User: The target is an HTH TetR-type domain-containing protein from Actinomycetes: MLSEDPTARLTVRAVASRAGVSTGSLRHFFPTQQQLLDTVVEGLQTIEMADDPMADPSKSPAARLEACLQVLLTSVGTGADARQNWIAMHEAYIASPTPDESGNTFLAMERLGISRVRRWLDTLRQEGIELPDDLEDHARFLLTVVNGLALERALPGARSRIPFEERSLRLAVAAVLGQRPARS

The starting design is a 70-residue minibinder: LRRRGGKPFTRAERRELFRIIVAIHDIFFEEVLNRPGFGEFRDLRRLYYEEIREHGEESRAFQHFVRLLE

Predicted starting complex, target first:
């Protein structure tokens, strides 16, 4: 199904067909496409990712959060891999004219990312770091910085910008935690 | 398993729900991984299906859904 229509989204009919159930049975549990996307987010939020630097007791709160954000950025790759990543993102989500909020895989990926950063921030708050009750804006800001750095990995001159990535993450983390950035 | 104002799912209902939830994740990962440049979801996919393969309907991911929907 997805391979035959590259713009297709999760639908009740597609899921029912894959699961071998009637569409009526499926709609009983999941009446909307939004609930299908919510299901993806809820299911994947329970998965513990390996090598979580947030758990390292030998590092400061800021250093732990910086390392976590670096893991997200490293997953983009460099050079040709970074360029292919951004070409794919552009073709899938920028060039697509579909404004269906419930059908956009990007929204699910975005929510997963926000949830992961929010969980890291909540860990620090539970340890005594002074942070607001609603962490969404902080998580979105940190992801905005990571996404901007990821784009810069895809642009000409990327090699010369790599040394600045750590400084950018350090500044962003310091802003969120209300701390003075460490000198690099 | 926690009740939310009604009876828990029967065994047949749980099996059907399990197939549906796995299918939802199947289609999501197919969409994400059919496009180059989204490779960071490969680790997440691997870990999700390792849990499903090893624990099936007893996986933490599936039990989370049962609790939410009951």
């Amino acid at each position: 199904m997805l391979s035959e229509d590259p713009t297709a989204r999760l639908t009740v009919r597609a899921v029912a067909s894959r699961a071998g159930v009637s569409t009526g049975s499926l709609r009983h549990f999941f009446p909307t496409q939004q609930q299908l996307l919510d299901t993806v987010v809820e299911g994947l939020q329970t998965i513990e990712m390996a090598d979580d630097p947030m758990a390292d007791p030998s590092k400061s709160p800021a250093a732990r959060l910086e390392a976590c954000l670096q893991v997200l950025l490293t997953s983009v790759g460099t050079g040709a891999d970074a360029r292919q990543n951004w070409i794919a993102m552009h073709e899938a989500y920028i060039a697509s004219p579909t404004p269906d909020e419930s059908g956009n895989t990007f929204l699910a990926m975005e929510r997963l990312g926000i949830s992961r950063v929010r969980r890291w921030l909540d860990t620090l708050r539970q340890e005594g770091i002074e942070l607001p009750d609603d962490l969404e804006d902080h998580a979105r800001f940190l992801l905005t910085v990571v996404n901007g750095l990821a784009l810069e990995r895809a642009l000409p001159g990327a090699r010369s910008r790599i040394p600045f990535e750590e400084r950018s993450l350090r500044l962003a983390v310091a802003a969120v935690l209300g701390q003075r950035p460490a000198r690099s | 398993l926690r009740r939310r104002g009604g009876k828990p799912f029967t065994r047949a209902e749980r099996r059907e729900l399990f197939r549906i939830i796995v299918a939802i994740h199947d289609i999501f990962f197919e969409e994400v991984l059919n496009r180059p440049g989204f490779g960071e979801f490969r680790d997440l996919r691997r870990l999700y299906y390792e849990e499903i393969r090893e624990h099936g309907e007893e996986s933490r991911a599936f039990q989370h859904f049962v609790r939410l929907l009951e």

How does it sit on the target?

Advisor: All structures and binding changes here are computed, not measured in the lab. Binder helix 1 supplies most of the interface, laying I20, I24, I27 and F28 along a largely hydrophobic surface that includes target V15, F30, V40 and M109. In the following loop, binder F38 meets target M89 and Y93. Helix 2 covers target L44, I47 and M49, while helix 3 rests against target E42 and G43.

User: Binder I20 touches target V21, L26, F29 and F30, and binder N34 grazes target S3. Does the I20F, N34A design represent an improvement in binding?

Advisor: No, a predicted regression, so the start remains the parent. F20 keeps target L26 and F30 but trades V21 and F29 for V15, A16 and L36, while A34 has no stable partner. The ring may fit this site poorly, though either replacement could be responsible.

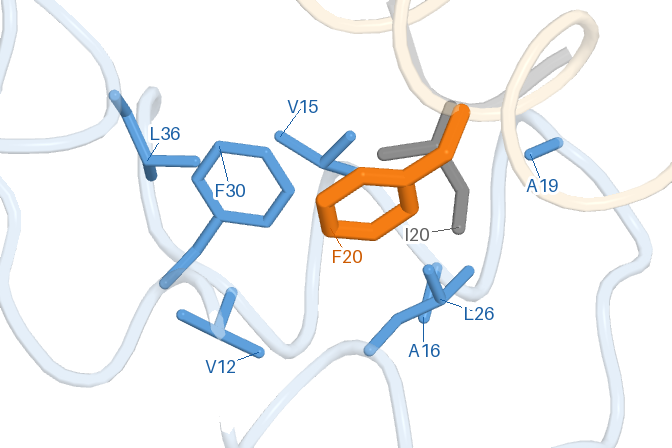
I20F, with the old side chain gray, the new one orange, and target residues including V15, L26 and F30 blue. Dashes in these pictures mark polar contacts in a single prediction; the discussion ignores those that don't recur across predictions.

User: In helix 2, E40 brushes target S75 and E51 brushes target I47. Is binding preserved, improved, or reduced following E40I and E51L?

Advisor: Preserved, by prediction, and the parent stays. The pose shifts, I40 meets target L72, and L51 finds no lasting contact. Gains and losses elsewhere may cancel out.

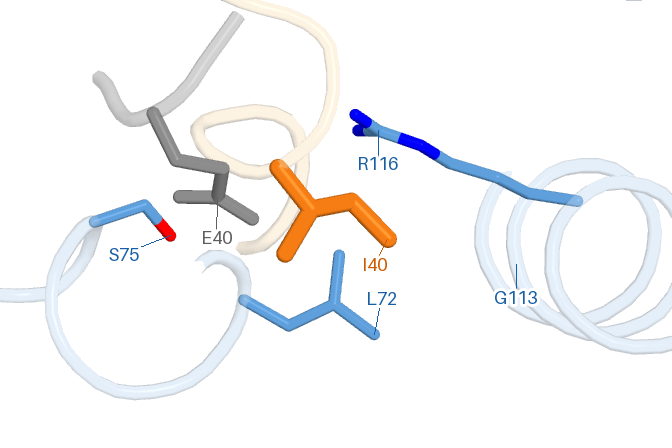
E40I near target L72 and S75, with the old binder overlaid on the new pose.

User: Binder F41 rests on target M109, and R60 in helix 3 skims target E48. Do F41M and R60K render the binder less effective?

Advisor: No, it is predicted to be equally effective, and neither is kept. M41 lies against target L112 and K60 skims target T46. Methionine plausibly substitutes one hydrophobic contact for another.

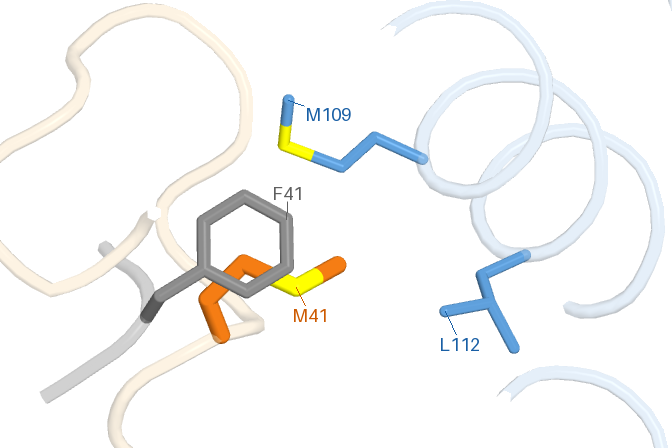
F41M beside target M109 and L112.

User: Binder L44, in helix 2, sits against target L44, I47 and M49. Could L44M give a tighter hold?

Advisor: No, the modelled hold stays similar, so leucine remains. Methionine retains only target L44, but its hydrophobic bulk may be enough.

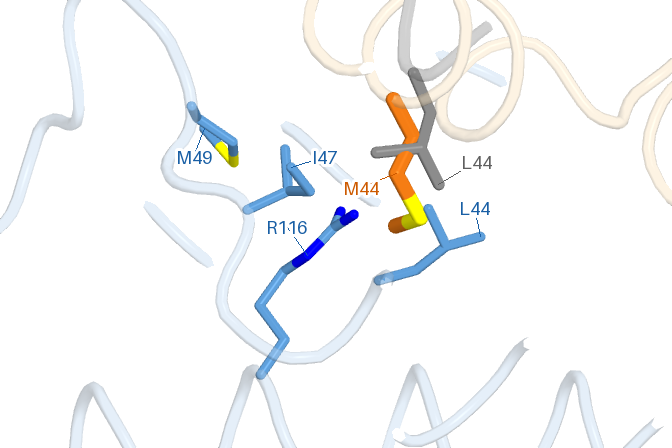
L44M among target L44, I47 and M49.

User: Binder I27 contacts target L10, A14, V15 and R18. Does I27Q represent an improvement?

Advisor: No, predicted binding is neither better nor worse, and the parent stands. Q27 keeps much of the packing and hydrogen-bonds to target R18 and the backbone of target T7 and R9. Those bonds may only repay the cost of taking an amide out of water.

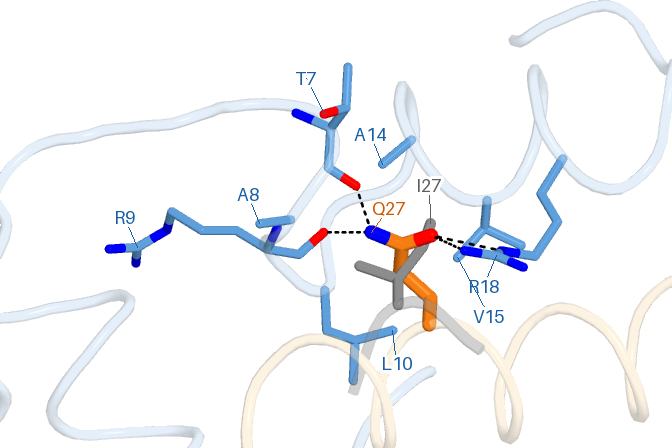
I27Q with target T7, R9, L10 and R18.

User: Binder E51 only just reaches target I47. Is binding preserved, improved, or reduced following E51D?

Advisor: Preserved in the prediction, with no change of parent. The shorter D51 makes no consistent contact, and there is probably little to lose here.

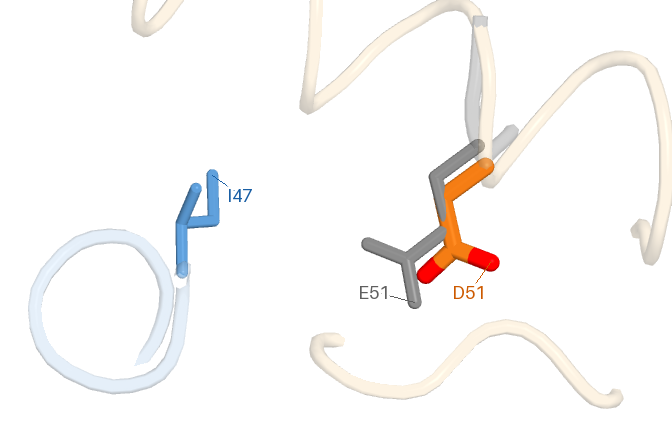
E51D near target I47.

User: Binder I27 lies on target L10, A14, V15 and R18, while loop residue P36 grazes target A88. Do I27L and P36F render the binder less effective?

Advisor: No, it is predicted to be more effective, and this design becomes the parent. L27 keeps target L10, A14 and V15, while F36 spreads across target A88, M89, A92 and Y93. Binder H25 also gains hydrogen bonds to the backbone of target T39 and V40. Covering the hydrophobic patch beside the loop is a plausible cause, but the two replacements are not separated.

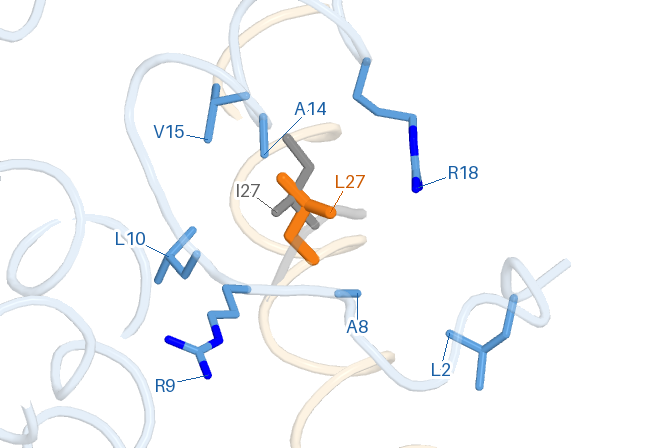
I27L against target L10, A14 and V15.

User: Could L27T, at that contact with target L10, A14 and V15, give a tighter hold?

Advisor: No, the computed hold stays similar, and L27 remains. T27 touches target L10 and V15 and hydrogen-bonds to target R18. As with glutamine, the site seems to accept a polar group that finds a partner.

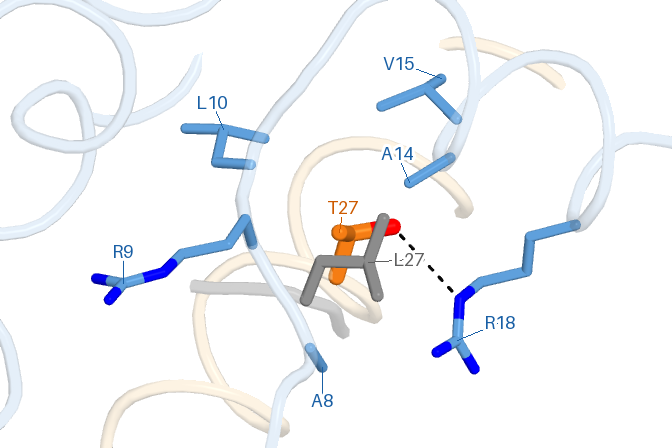
L27T with target L10, V15 and R18.

User: Binder F36 covers target A88, M89, A92 and Y93. Does F36L represent an improvement?

Advisor: No, predicted binding is level, so F36 stays. L36 still reaches target A88, M89 and Y93, and its backbone hydrogen-bonds to target N85. This suggests the patch does not require an aromatic ring.

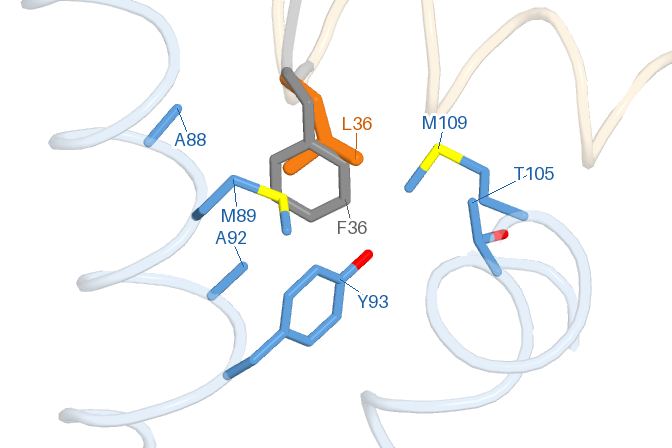
F36L beside target A88, M89 and Y93.

User: In helix 3, A61 rests on target G43. Is binding preserved, improved, or reduced following A61L?

Advisor: Improved, by prediction, so L61 joins the parent. It still meets only target G43, while binder R2 gains contact with target F29 and other contacts there drop away. Leucine may better fill the space over a glycine, which lacks a side chain, but the contacts do not clearly explain the gain.

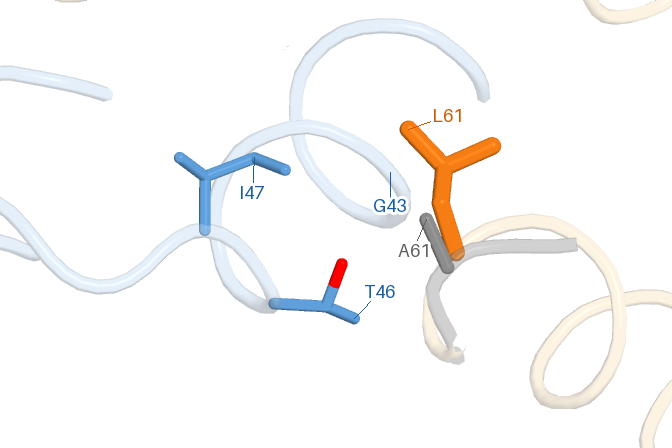
A61L near target G43, T46 and I47.

User: The backbone of binder loop residue G37 hydrogen-bonds to target N85. Does G37L render the binder less effective?

Advisor: No, it is expected to be equally effective, and glycine stays. L37 keeps that bond and adds contact with target D81 and Q84, polar residues that probably offer leucine little reward.

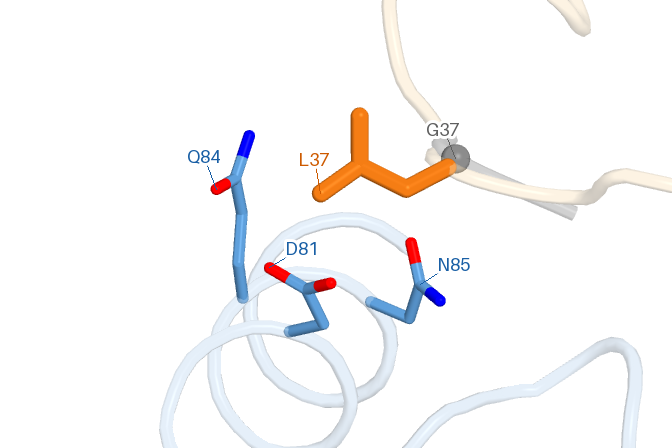
G37L with target D81, Q84 and N85.

User: In helix 1, E31 touches target A8, R9 and T105, hydrogen-bonding to T105 and the target L10 backbone. Could E31L give a tighter hold?

Advisor: No, the predicted hold stays similar, and E31 is retained. L31 lies against target L10 and T105, so nonpolar packing may make up for the lost hydrogen bonds.

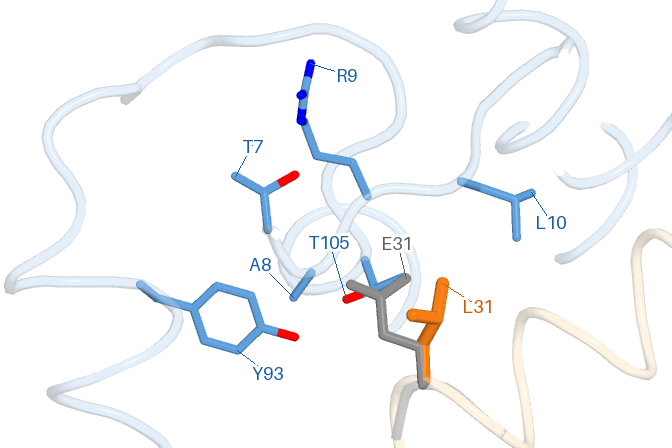
E31L near target R9, L10 and T105.

User: In helix 3, F65 leans on target T39, E42 and G43. Does F65L represent an improvement?

Advisor: Yes, a predicted improvement, and it is carried forward. L65 has the same partners, while binder L68 now reaches target E42 and binder L69 reaches target F30. The smaller side chain may let the end of the helix settle against the target.

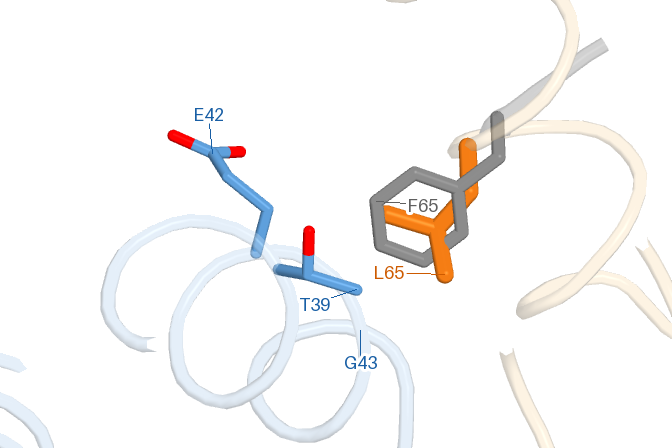
F65L against target T39, E42 and G43.

User: Binder G37 still bonds to target N85 through its backbone. Is binding preserved, improved, or reduced following G37N?

Advisor: Preserved in the model, leaving the parent as it is. N37 makes the same bond. Glycine, leucine and asparagine all manage it, so the side chain seems to matter little.

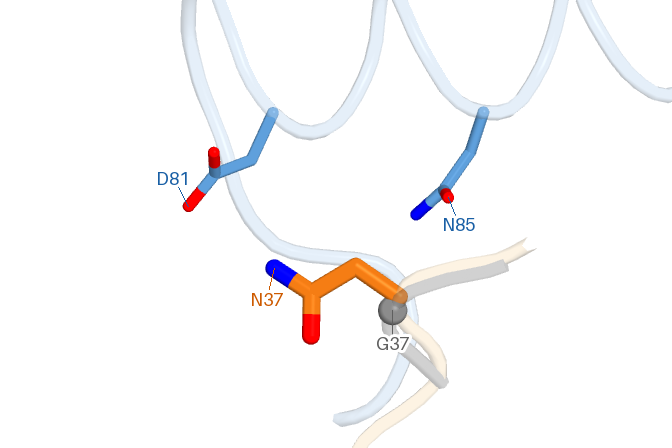
G37N beside target D81 and N85.

User: Its loop neighbour F38 touches target N85, M89 and M109. Does F38Y render the binder less effective?

Advisor: No, it is predicted to bind equally well, and F38 stays. Y38 keeps target N85 and M89 and exchanges M109 for V76. Either ring appears to serve.

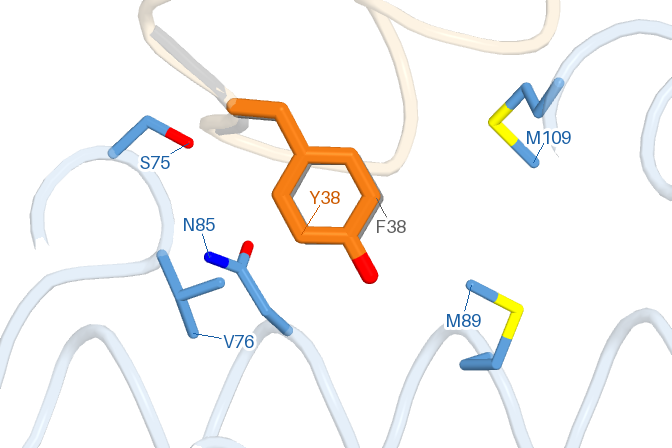
F38Y among target V76, N85, M89 and M109.

User: Binder L44 still sits on target L44, I47 and M49. Could L44G give a tighter hold?

Advisor: No, a looser hold is predicted, so the parent keeps leucine. G44 hardly reaches target I47 and M49. Since methionine is tolerated here, lost hydrophobic bulk is a likely cause, and glycine may also destabilize helix 2.

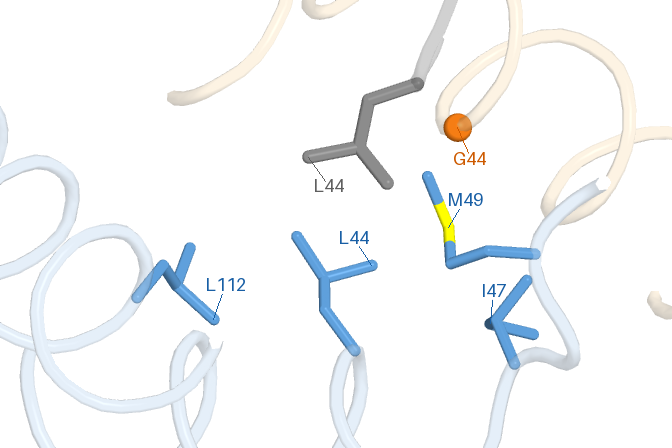
L44G facing target L44, I47 and M49.

User: Binder I24 contacts target V15, F30, L36 and T39. Binder H64 touches target E42 and T46, hydrogen-bonding to the former. Does I24L with H64Y represent an improvement?

Advisor: No, computed binding is neither better nor worse, and neither is adopted. L24 gives up target F30 for L10 and V40, while Y64 reproduces the histidine's contacts. Both seem to preserve the chemistry their sites use.

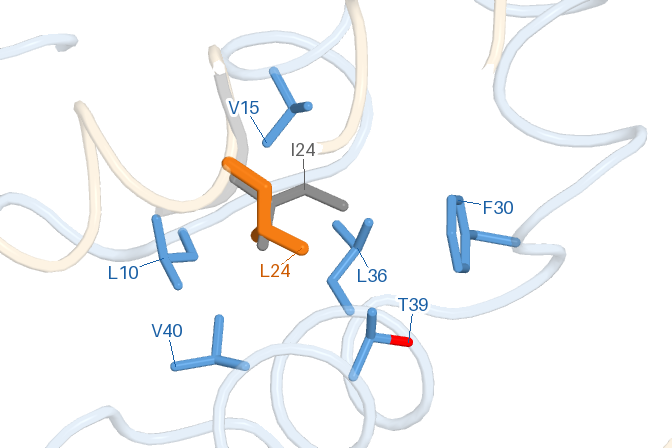
I24L among target L10, V15, F30, L36, T39 and V40.

User: In helix 2, D43 brushes target M49. Is binding preserved, improved, or reduced following D43M?

Advisor: Preserved, by prediction, so D43 stays. M43 makes fuller contact with target M49, perhaps too near the edge of the interface to matter.

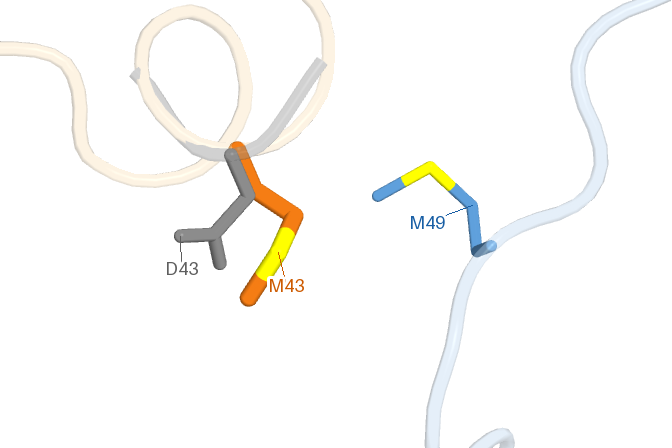
D43M next to target M49.

User: Which design is best overall?

Advisor: The one carrying I27L, P36F, A61L and F65L: LRRRGGKPFTRAERRELFRIIVAIHDLFFEEVLNRFGFGEFRDLRRLYYEEIREHGEESRLFQHLVRLLE

Its predicted binding ranks far above that of the start, and its interface is modelled with confidence.

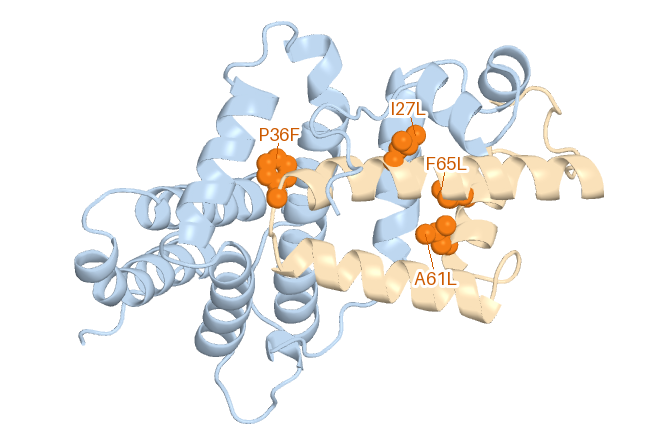
The final complex, with the target pale blue, the binder pale orange, and side chains that differ from the start as orange spheres.

User: What does this target want from a binder?

Advisor: The predictions favor a hydrophobic face on helix 1, with binder I20, I24, L27 and F28 covering the surface around target V15, F30, V40 and M109, and binder E30 forming a salt bridge with target R18. Binder position 27 also accepts glutamine or threonine, which find hydrogen-bond partners.

In the binder's loop, they favor phenylalanine or leucine at 36 against target A88, M89 and Y93, and accept phenylalanine or tyrosine at 38. Helix 2 needs hydrophobic bulk at 44, either leucine or methionine. On helix 3, leucine is favored at both 61 and 65, over target G43. That means a larger side chain at one position and a smaller one at the other, so fit seems to count for more than size.

The predictions argue against glycine at binder position 44 and against I20F combined with N34A. Extra contacts at binder positions 37 and 43 bring no predicted gain in binding, so touching more of the target is not enough in itself.